# Mutating a nanobody against an acylphosphatase

The nanobody covers a patch of Lachnospiraceae acylphosphatase formed by two helical stretches and an adjoining loop. Here, aromatic rings and small side chains lie among lysines and arginines, whose charged tips sit on long, partly nonpolar stems. All structures and binding effects below are computed rather than measured.

Target sequence: MGYVRKKVLFYGYVQGVGFRYFAKMNAQRFNVTGFVENLYDGSVHMEVEGKDYVVDAYLKTLQKGNRYIDVQRMDIKDIPLKGDKSFKVRDYF

Starting nanobody: QVQLQESGGGLVQAGGSLRLSCAASGSSGSIELAGWYRQAPGKQREFVAISVDGGSVYAGSVKGRFTISRDNAKNTVYLQMNSLEPEDTAVYYCNVLISKEYYWGQGTQVTVSA

Modelled complex:
Amino acid sequence: MGYVRKKVLFYGYVQGVGFRYFAKMNAQRFNVTGFVENLYDGSVHMEVEGKDYVVDAYLKTLQKGNRYIDVQRMDIKDIPLKGDKSFKVRDYF
Amino acid sequence: QVQLQESGGGLVQAGGSLRLSCAASGSSGSIELAGWYRQAPGKQREFVAISVDGGSVYAGSVKGRFTISRDNAKNTVYLQMNSLEPEDTAVYYCNVLISKEYYWGQGTQVTVSA
């Protein structure tokens, strides 16, 4: 059981629908760290770090979405650990 | 409107077992994601277990002692808690996703005495 960091690109109805708040609230509940931000192409970029099985459960939860959030695709890539201490919303919109 | 009925909490001696139940009523939809969370005094609510897409994931502190399960015919989620420790003392909340809406139970107290 190891620690992982993943880079994730979310596509679908993911901007302007409360997704970054949904991601932060769940990050606190799952005790994972990293950040989430909107990109200019309408996608959402995340880096998330934590125990491998917890990160997996966290991402599966986000993929389910809610009434307004419709995650249609996630592109996931393993990346090096950075040791974040919290989960932050990077908000430029 | 969906209503959640939690039950099965209480006082138990260390080493004992409890089974929490969370029954959803008032919806024609099935449970798509289910989870249990807990909050001890002075602490933030934390993840205990979730069941999603045919799999289950547990917090490290409960893995091997707790089991989440579902009875889809009854729209009910269970948390079987074995080998309970005083550190498991908390209010336990169920959380379910039905028809793209999340619902939270009101919480049930679990107290584990030494």
């Amino acid at each position: 059981m190891g620690y992982v960091r993943k880079k994730v690109l979310f596509y679908g109805y993911v901007q302007g629908v409360g997704f970054r708040y949904f991601a932060k609230m769940n990050a606190q509940r799952f005790n994972v760290t990293g950040f989430v931000e909107n990109l200019y192409d309408g996608s959402v970029h995340m880096e998330v770090e934590g125990k491998d099985y917890v990160v997996d459960a966290y991402l599966k939860t986000l993929q389910k979405g809610n009434r307004y959030i419709d995650v249609q695709r996630m592109d996931i890539k393993d990346i090096p650990l950075k040791g974040d201490k919290s989960f932050k919303v990077r908000d430029y919109f | 409107q969906v209503q959640l009925q939690e039950s099965g909490g209480g006082l138990v001696q260390a080493g004992g077992s409890l089974r929490l139940s969370c029954a959803a009523s008032g919806s024609s939809g099935s449970i798509e994601l289910a989870g249990w969370y807990r909050q001890a005094p002075g602490k933030q609510r934390e993840f205990v277990a979730i069941s999603v897409d045919g799999g289950s994931v547990y917090a490290g502190s409960v893995k091997g002692r707790f089991t989440i399960s579902r009875d889809n015919a009854k729209n009910t989620v269970y948390l079987q808690m074995n080998s309970l420790e005083p550190e498991d003392t908390a209010v336990y909340y169920c959380n379910v996703l039905i028809s793209k809406e999340y619902y939270w139970g009101q919480g049930t107290q679990v107290t584990v005495s030494a």

Numbering is sequential along each chain and follows no antibody scheme. At the start, the binder's CDR1 and CDR2 loops face the target helix bearing Ala57, Lys60, Thr61 and Lys64. CDR3 reaches the target loop around Asn66 and Arg67, while the framework meets target Arg29 and Phe30. Each mutant is made from and compared with the current lead, initially this nanobody.

## 1. E32W and L33H

Together, E32W and L33H give much lower predicted affinity. In CDR1, Glu32 only grazes target Lys64, and binder Leu33 rests against target Thr61. The mutant cannot be placed reliably. Added bulk or a lost aliphatic contact could be responsible, but the two effects cannot be separated here.

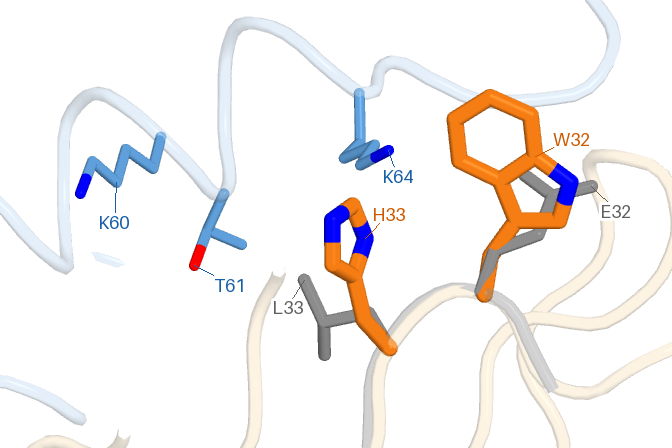
E32W and L33H are laid onto the lead's pose, with old side chains gray, new ones orange, and target Lys60, Thr61 and Lys64 blue. Here and below, any dashes link polar atoms that lie close in one sampled model; a bond that most other predictions lack is treated as absent in the text.

## 2. D53E

With D53E, predicted affinity is lower. Asp53 in CDR2 forms a salt bridge with target Lys64, whereas glutamate, one methylene longer, finds no stable partner. Target Arg29 also loses its contact with binder Tyr37 and its backbone hydrogen bond with binder Phe47. Keeping the charge does not guarantee keeping the geometry.

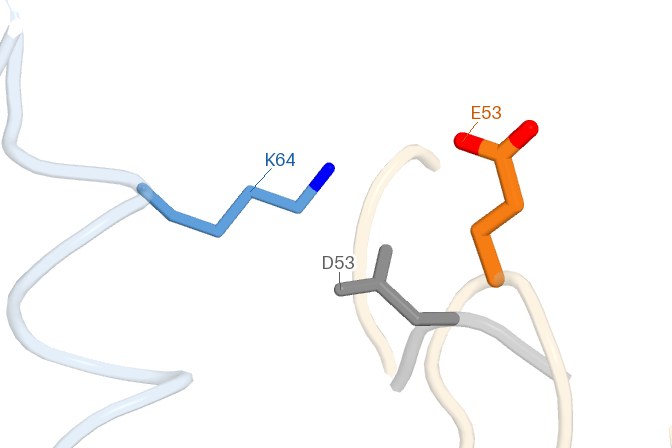
D53E is shown beside target Lys64.

## 3. D53E and G55Y

Pairing D53E with G55Y makes predicted affinity higher, and this mutant becomes the current lead. In CDR2, Gly55 has no lasting contact, but its tyrosine replacement lies against target Tyr53, Asp56 and Ala57. Binder Glu53 now forms salt bridges with target Lys60 as well as Lys64.

The pose shifts, so that binder Glu32 gains a salt bridge with target Lys64 and binder Tyr37 a hydrogen bond to target Arg29. In exchange, binder Phe47 loses its backbone bond to target Arg29 and its contact with target Phe30, and binder Ile50 leaves target Ala57. Since D53E alone is unfavorable, G55Y makes the difference, perhaps by seating the loop where glutamate's reach is useful.

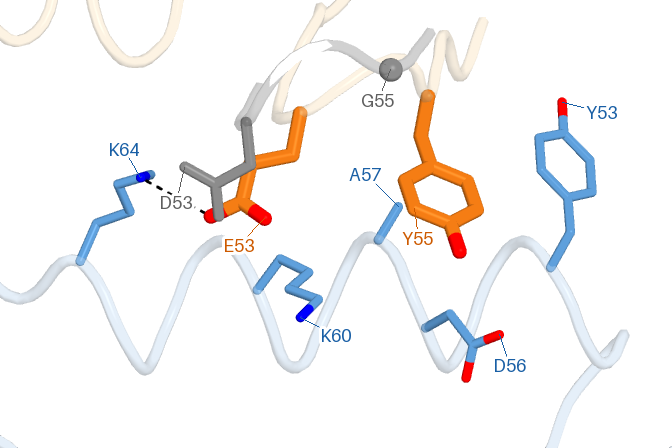
D53E and G55Y appear with target Tyr53, Asp56, Ala57, Lys60 and Lys64.

## 4. Y102F

Y102F lowers predicted affinity sharply. Tyr102 in CDR3 lies against target Asn66, and removing just its hydroxyl leaves the binding mode uncertain. In the starting design this tyrosine hydrogen-bonds to the backbone of target Gly65, which suggests a polar role, though its contact in the current lead does not explain so large a loss.

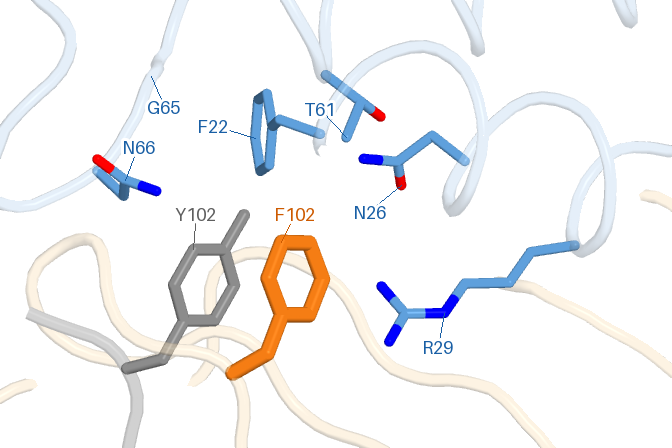
Y102F is shown among target Phe22, Asn26, Arg29, Thr61, Gly65 and Asn66.

## 5. L33I

For L33I, predicted affinity is higher, and the mutation joins D53E and G55Y in the current lead. Isoleucine keeps this CDR1 position's contact with target Thr61 and adds one with target Lys64. It is the same size as leucine but branches nearer the backbone, which may fit better against the lysine's stem.

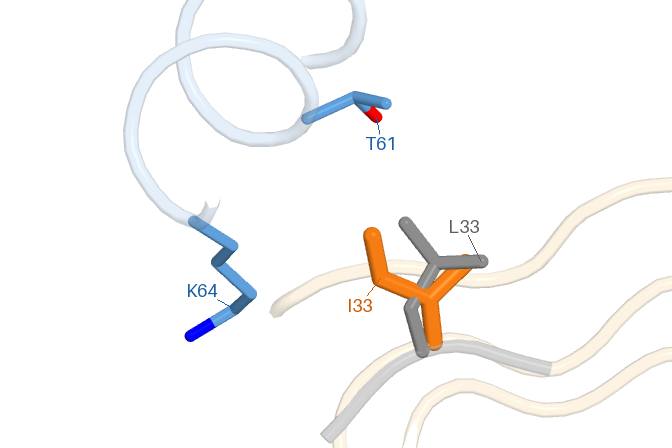
L33I appears next to target Thr61 and Lys64.

## 6. Y55V and V57W

The combination of Y55V and V57W has far lower predicted affinity. In CDR2, Tyr55 covers target Tyr53, Asp56, Ala57 and Lys60, while binder Val57 touches target Phe30. No dependable pose emerges for the mutant. One side chain shrinks as the other grows, so lost coverage, crowding or both could be at work.

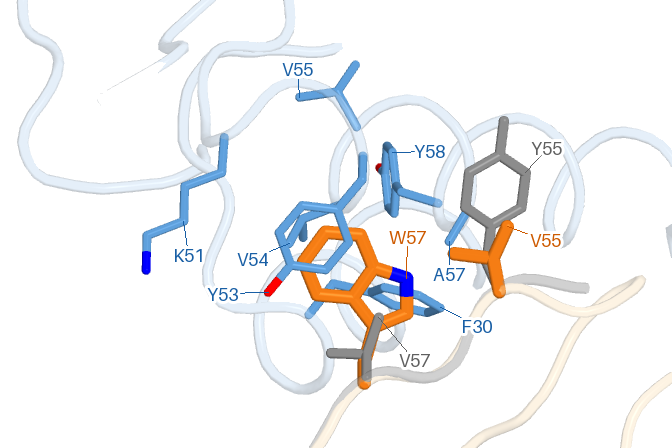
Y55V and V57W are laid onto the lead's pose near target Phe30, Tyr53, Val54 and Ala57.

## 7. V52L

V52L leaves predicted affinity much lower. Val52 in CDR2 nestles among target Ala57, Lys60 and Lys64, and with leucine the complex cannot be modelled with confidence. Both residues are hydrophobic, so the likely problem is limited room against the helix.

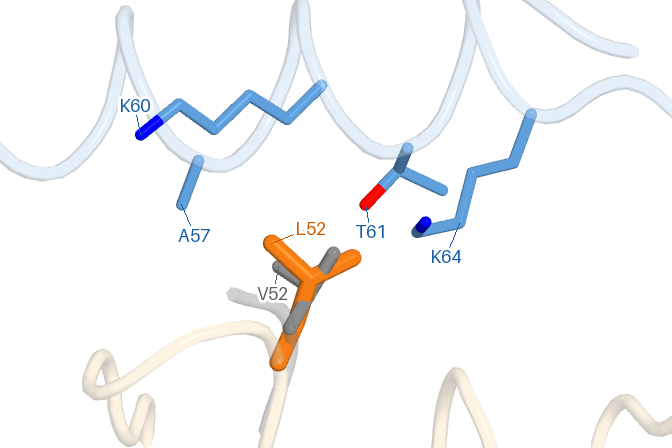
V52L is shown with target Ala57, Lys60, Thr61 and Lys64.

## 8. I33R and V52E

When I33R and V52E come together, predicted affinity is far lower. Binder Ile33 contacts target Thr61 and Lys64, and binder Val52 contacts target Ala57, Lys60 and Lys64. The mutant has no reliable placement. Glutamate might seem suited to the nearby lysines, but burying charge at either nonpolar contact is probably costly.

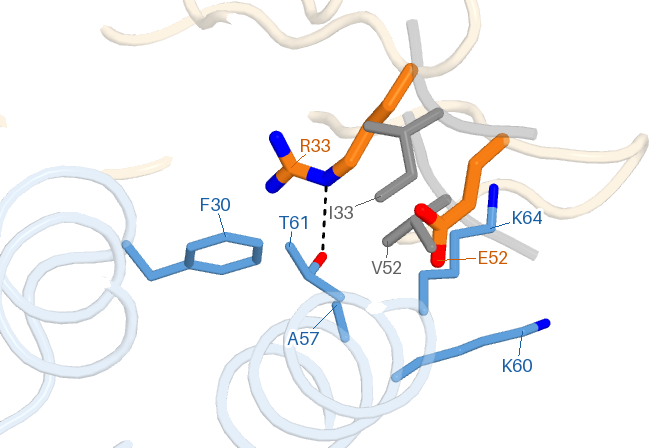
I33R and V52E appear with target Phe30, Ala57, Lys60, Thr61 and Lys64.

## 9. Y55K

Y55K yields much lower predicted affinity. Where the binder's tyrosine spans target Tyr53, Asp56, Ala57 and Lys60, lysine retains only the first, perhaps because target Lys60 repels it. The binder shifts, losing the salt bridge from its Glu32 to target Lys64 and moving its Ile33 from target Thr61 to Phe30. New framework contacts with target Asn31 and the backbone of target Arg29 apparently do not compensate.

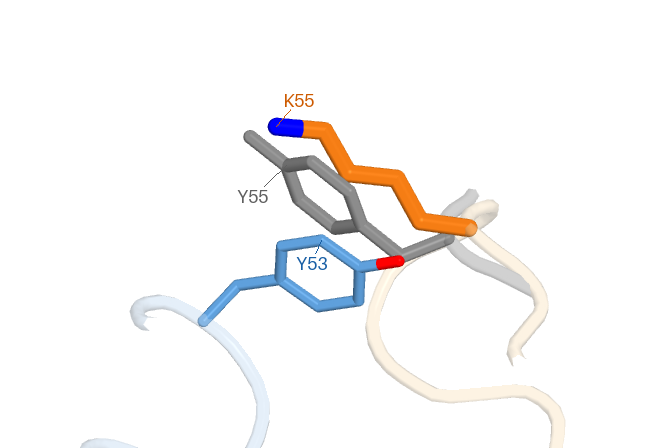
Y55K is shown by target Tyr53, with the old binder laid onto the new pose.

## 10. E32W

With E32W alone, predicted affinity is far lower. The mutation removes the CDR1 carboxylate that pairs with target Lys64, and the binder's position becomes uncertain. Either the missing charge or the large indole ring could account for this.

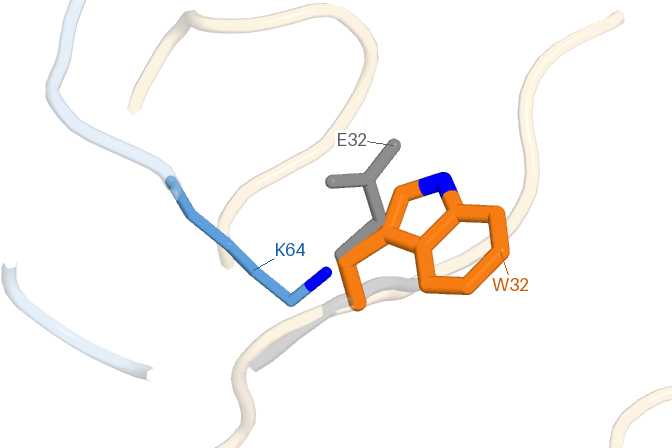
E32W is laid onto the lead's pose beside target Lys64.

## 11. K100D

K100D greatly lowers predicted affinity. Lys100 in CDR3 hydrogen-bonds to the backbone of target Lys64 and Ile69, leans on target Asn66, and pairs its own backbone with that of target Arg67. The mutant gives no trustworthy pose. Aspartate is short and cannot donate side-chain hydrogen bonds, so it probably suits these backbone carbonyls poorly, despite the positive residues nearby.

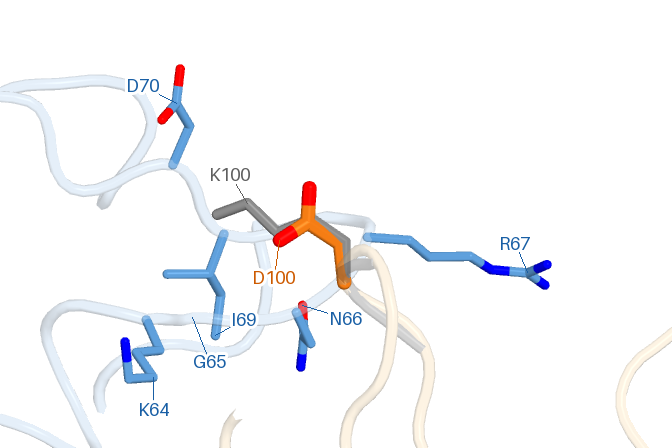
K100D is laid onto the lead's pose near target Lys64, Asn66, Arg67 and Ile69.

## 12. I50M

After I50M, predicted affinity is lower. Both side chains reach target Phe30 from CDR2, but binder Val52 loses touch with target Lys60 in the mutant. Flexible methionine may support the neighboring packing less well than branched isoleucine.

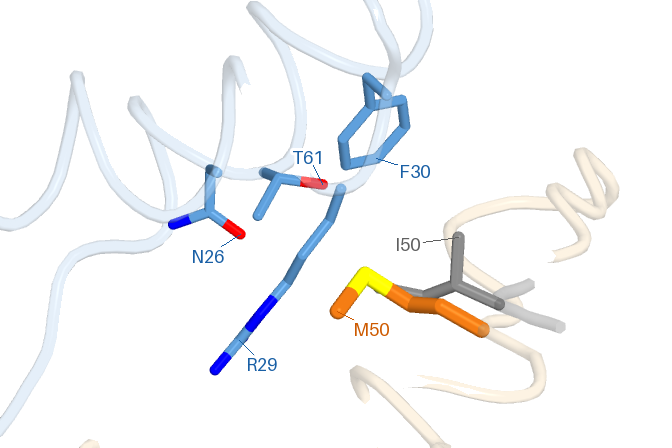
I50M appears with target Asn26, Arg29, Phe30 and Thr61.

## 13. Y55I

Y55I gives higher predicted affinity and enters the current lead alongside L33I and D53E. The binder's isoleucine keeps the contacts with target Asp56, Ala57 and Lys60 while giving up target Tyr53. An aromatic ring thus appears unnecessary, and a compact hydrophobic group may sit more comfortably on the helix, although the contacts alone do not explain the gain.

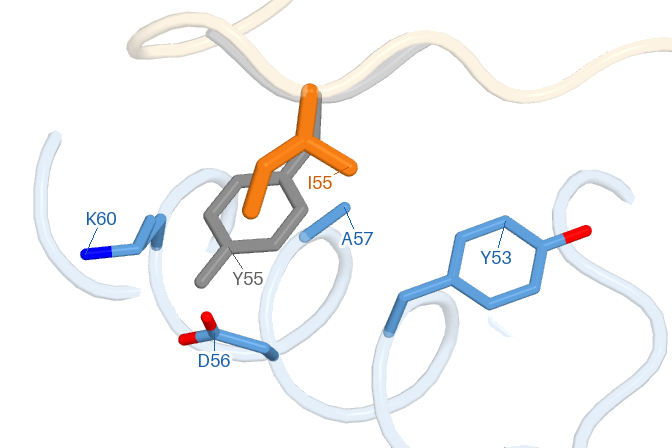
Y55I is shown against target Tyr53, Asp56, Ala57 and Lys60.

## 14. E32D and K100D

Combining E32D with K100D makes predicted affinity much lower. The mutations shorten the CDR1 acid that pairs with target Lys64 and remove the CDR3 amine that reaches the target backbone, leaving no convincing pose. The earlier K100D result suggests that this mutation could suffice for the loss.

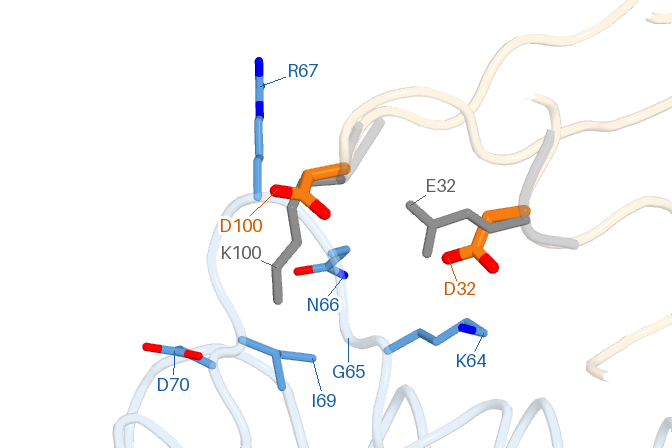
E32D and K100D are laid onto the lead's pose by target Lys64, Asn66, Arg67 and Ile69.

## 15. V52D and K100L

For V52D with K100L, predicted affinity is far lower. Binder Asp52 brings charge to where valine meets target Ala57, Lys60 and Lys64, while binder Leu100 has no amine to offer the target backbone. The mutant cannot be positioned reliably, and either change could be responsible.

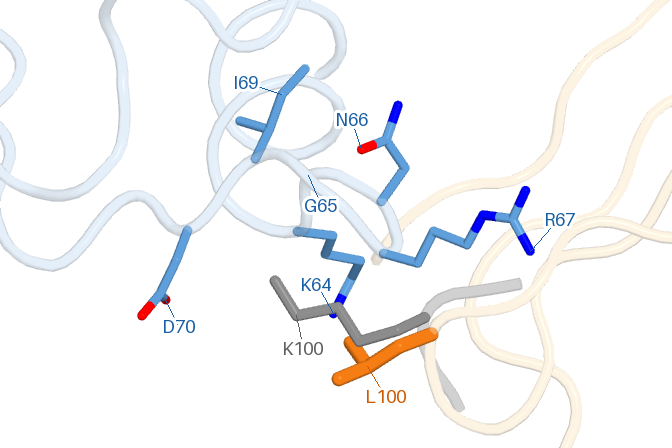
K100L is laid onto the lead's pose beside target Lys64, Asn66, Arg67 and Ile69.

## 16. V57I and K100H

V57I and K100H together lower predicted affinity. Binder Ile57 keeps target Phe30 and Val54 but loses target Tyr53. Binder His100 preserves hydrogen bonds to the backbone of target Lys64 and Arg67 but loses target Ile69 and Asn66. Elsewhere, binder Val52 and Ile55 both leave target Lys60, and the isoleucine also leaves target Asp56. Contacts thin around both mutations, so neither can be singled out.

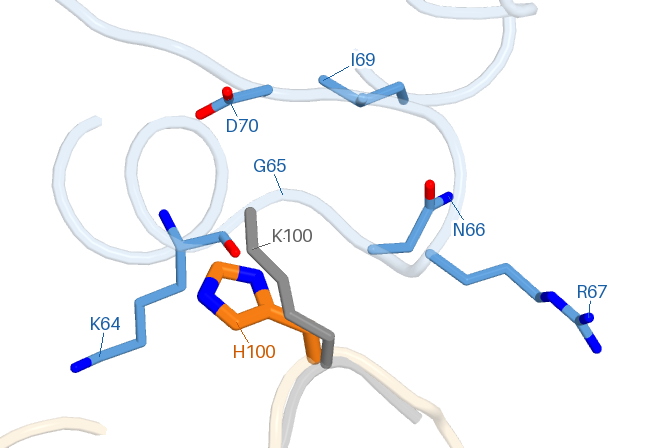
K100H appears with target Lys64, Asn66, Arg67 and Ile69.

## 17. L97F

L97F has much lower predicted affinity. Leu97 in CDR3 touches target Lys64, and phenylalanine extends that contact to target Gly65 and Asn66. The added contacts do not explain the loss, though the rigid ring may crowd the target loop.

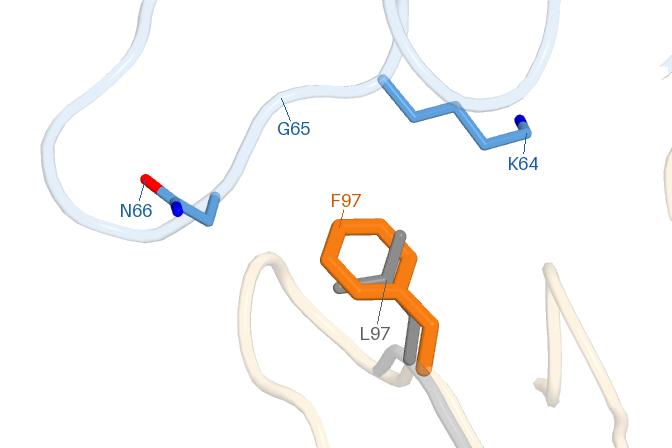
L97F is shown near target Lys64, Gly65 and Asn66.

## 18. E32D

With E32D, predicted affinity is essentially unchanged, and the current lead keeps Glu32. Aspartate still touches target Lys64 but no longer forms the salt bridge. That bridge therefore seems dispensable, which makes bulk the likelier problem with E32W.

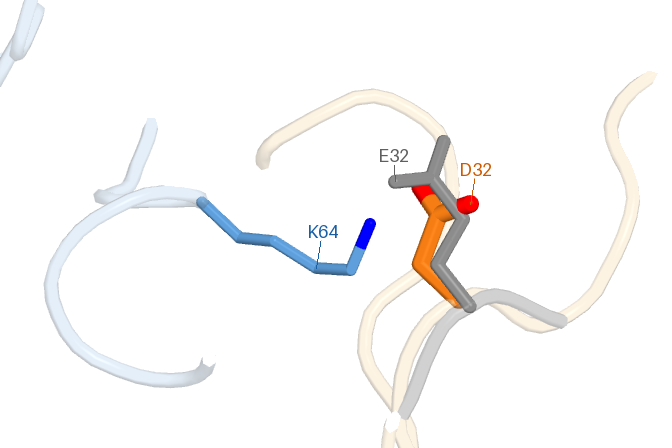
E32D appears beside target Lys64.

## 19. Y102L

Y102L sends predicted affinity far lower. Binder Tyr102 rests against target Phe22 and Asn66, and leucine leaves the pose unresolved. Since phenylalanine also fares badly, this site seems to need tyrosine's hydroxyl-bearing ring, with hydrophobicity alone falling short.

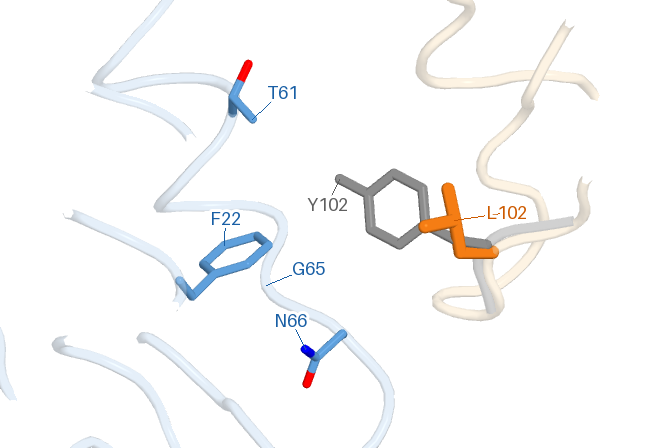
Y102L is laid onto the lead's pose among target Phe22, Thr61, Gly65 and Asn66.

## What this target wants from a binder

The best design carries L33I, D53E and G55I, and its predicted affinity is far higher than that of the start, with a confidently modelled interface.

Final nanobody: QVQLQESGGGLVQAGGSLRLSCAASGSSGSIEIAGWYRQAPGKQREFVAISVEGISVYAGSVKGRFTISRDNAKNTVYLQMNSLEPEDTAVYYCNVLISKEYYWGQGTQVTVSA

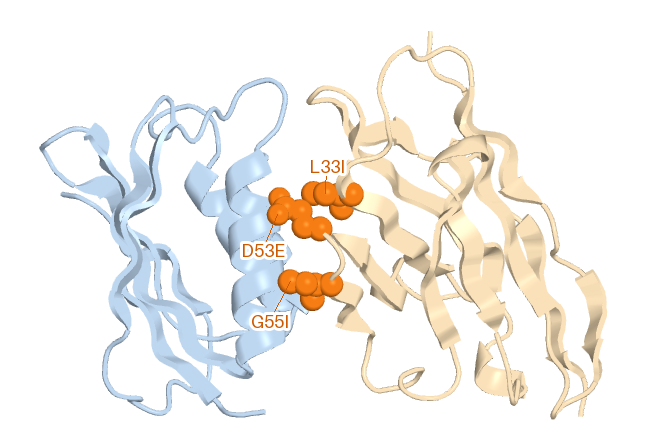
The whole final complex shows the target in pale blue and the binder in pale orange, with the L33I, D53E and G55I side chains as orange spheres.

Against the target's helices, the predictions favor compact, branched hydrophobic side chains: binder Ile33, Ile50, Val52, Ile55, Val57 and Leu97. They favor binder Glu53 between target Lys60 and Lys64, provided binder position 55 also engages the helix. Binder position 32 accepts either acidic residue.

Along the target loop, they favor keeping binder Lys100 for its hydrogen bonds to the backbone and binder Tyr102 for its ring and hydroxyl. Binder Glu101 pairs with target Arg67, and binder Tyr37 and Phe47 cover target Arg29, though no mutant tests these.

The predictions argue against extra bulk at binder positions 32, 52 and 97, and against methionine at 50, lysine at 55 or aspartate at 100. On this positively charged surface, they favor a close nonpolar fit, with each charge placed where its immediate neighbors suit it.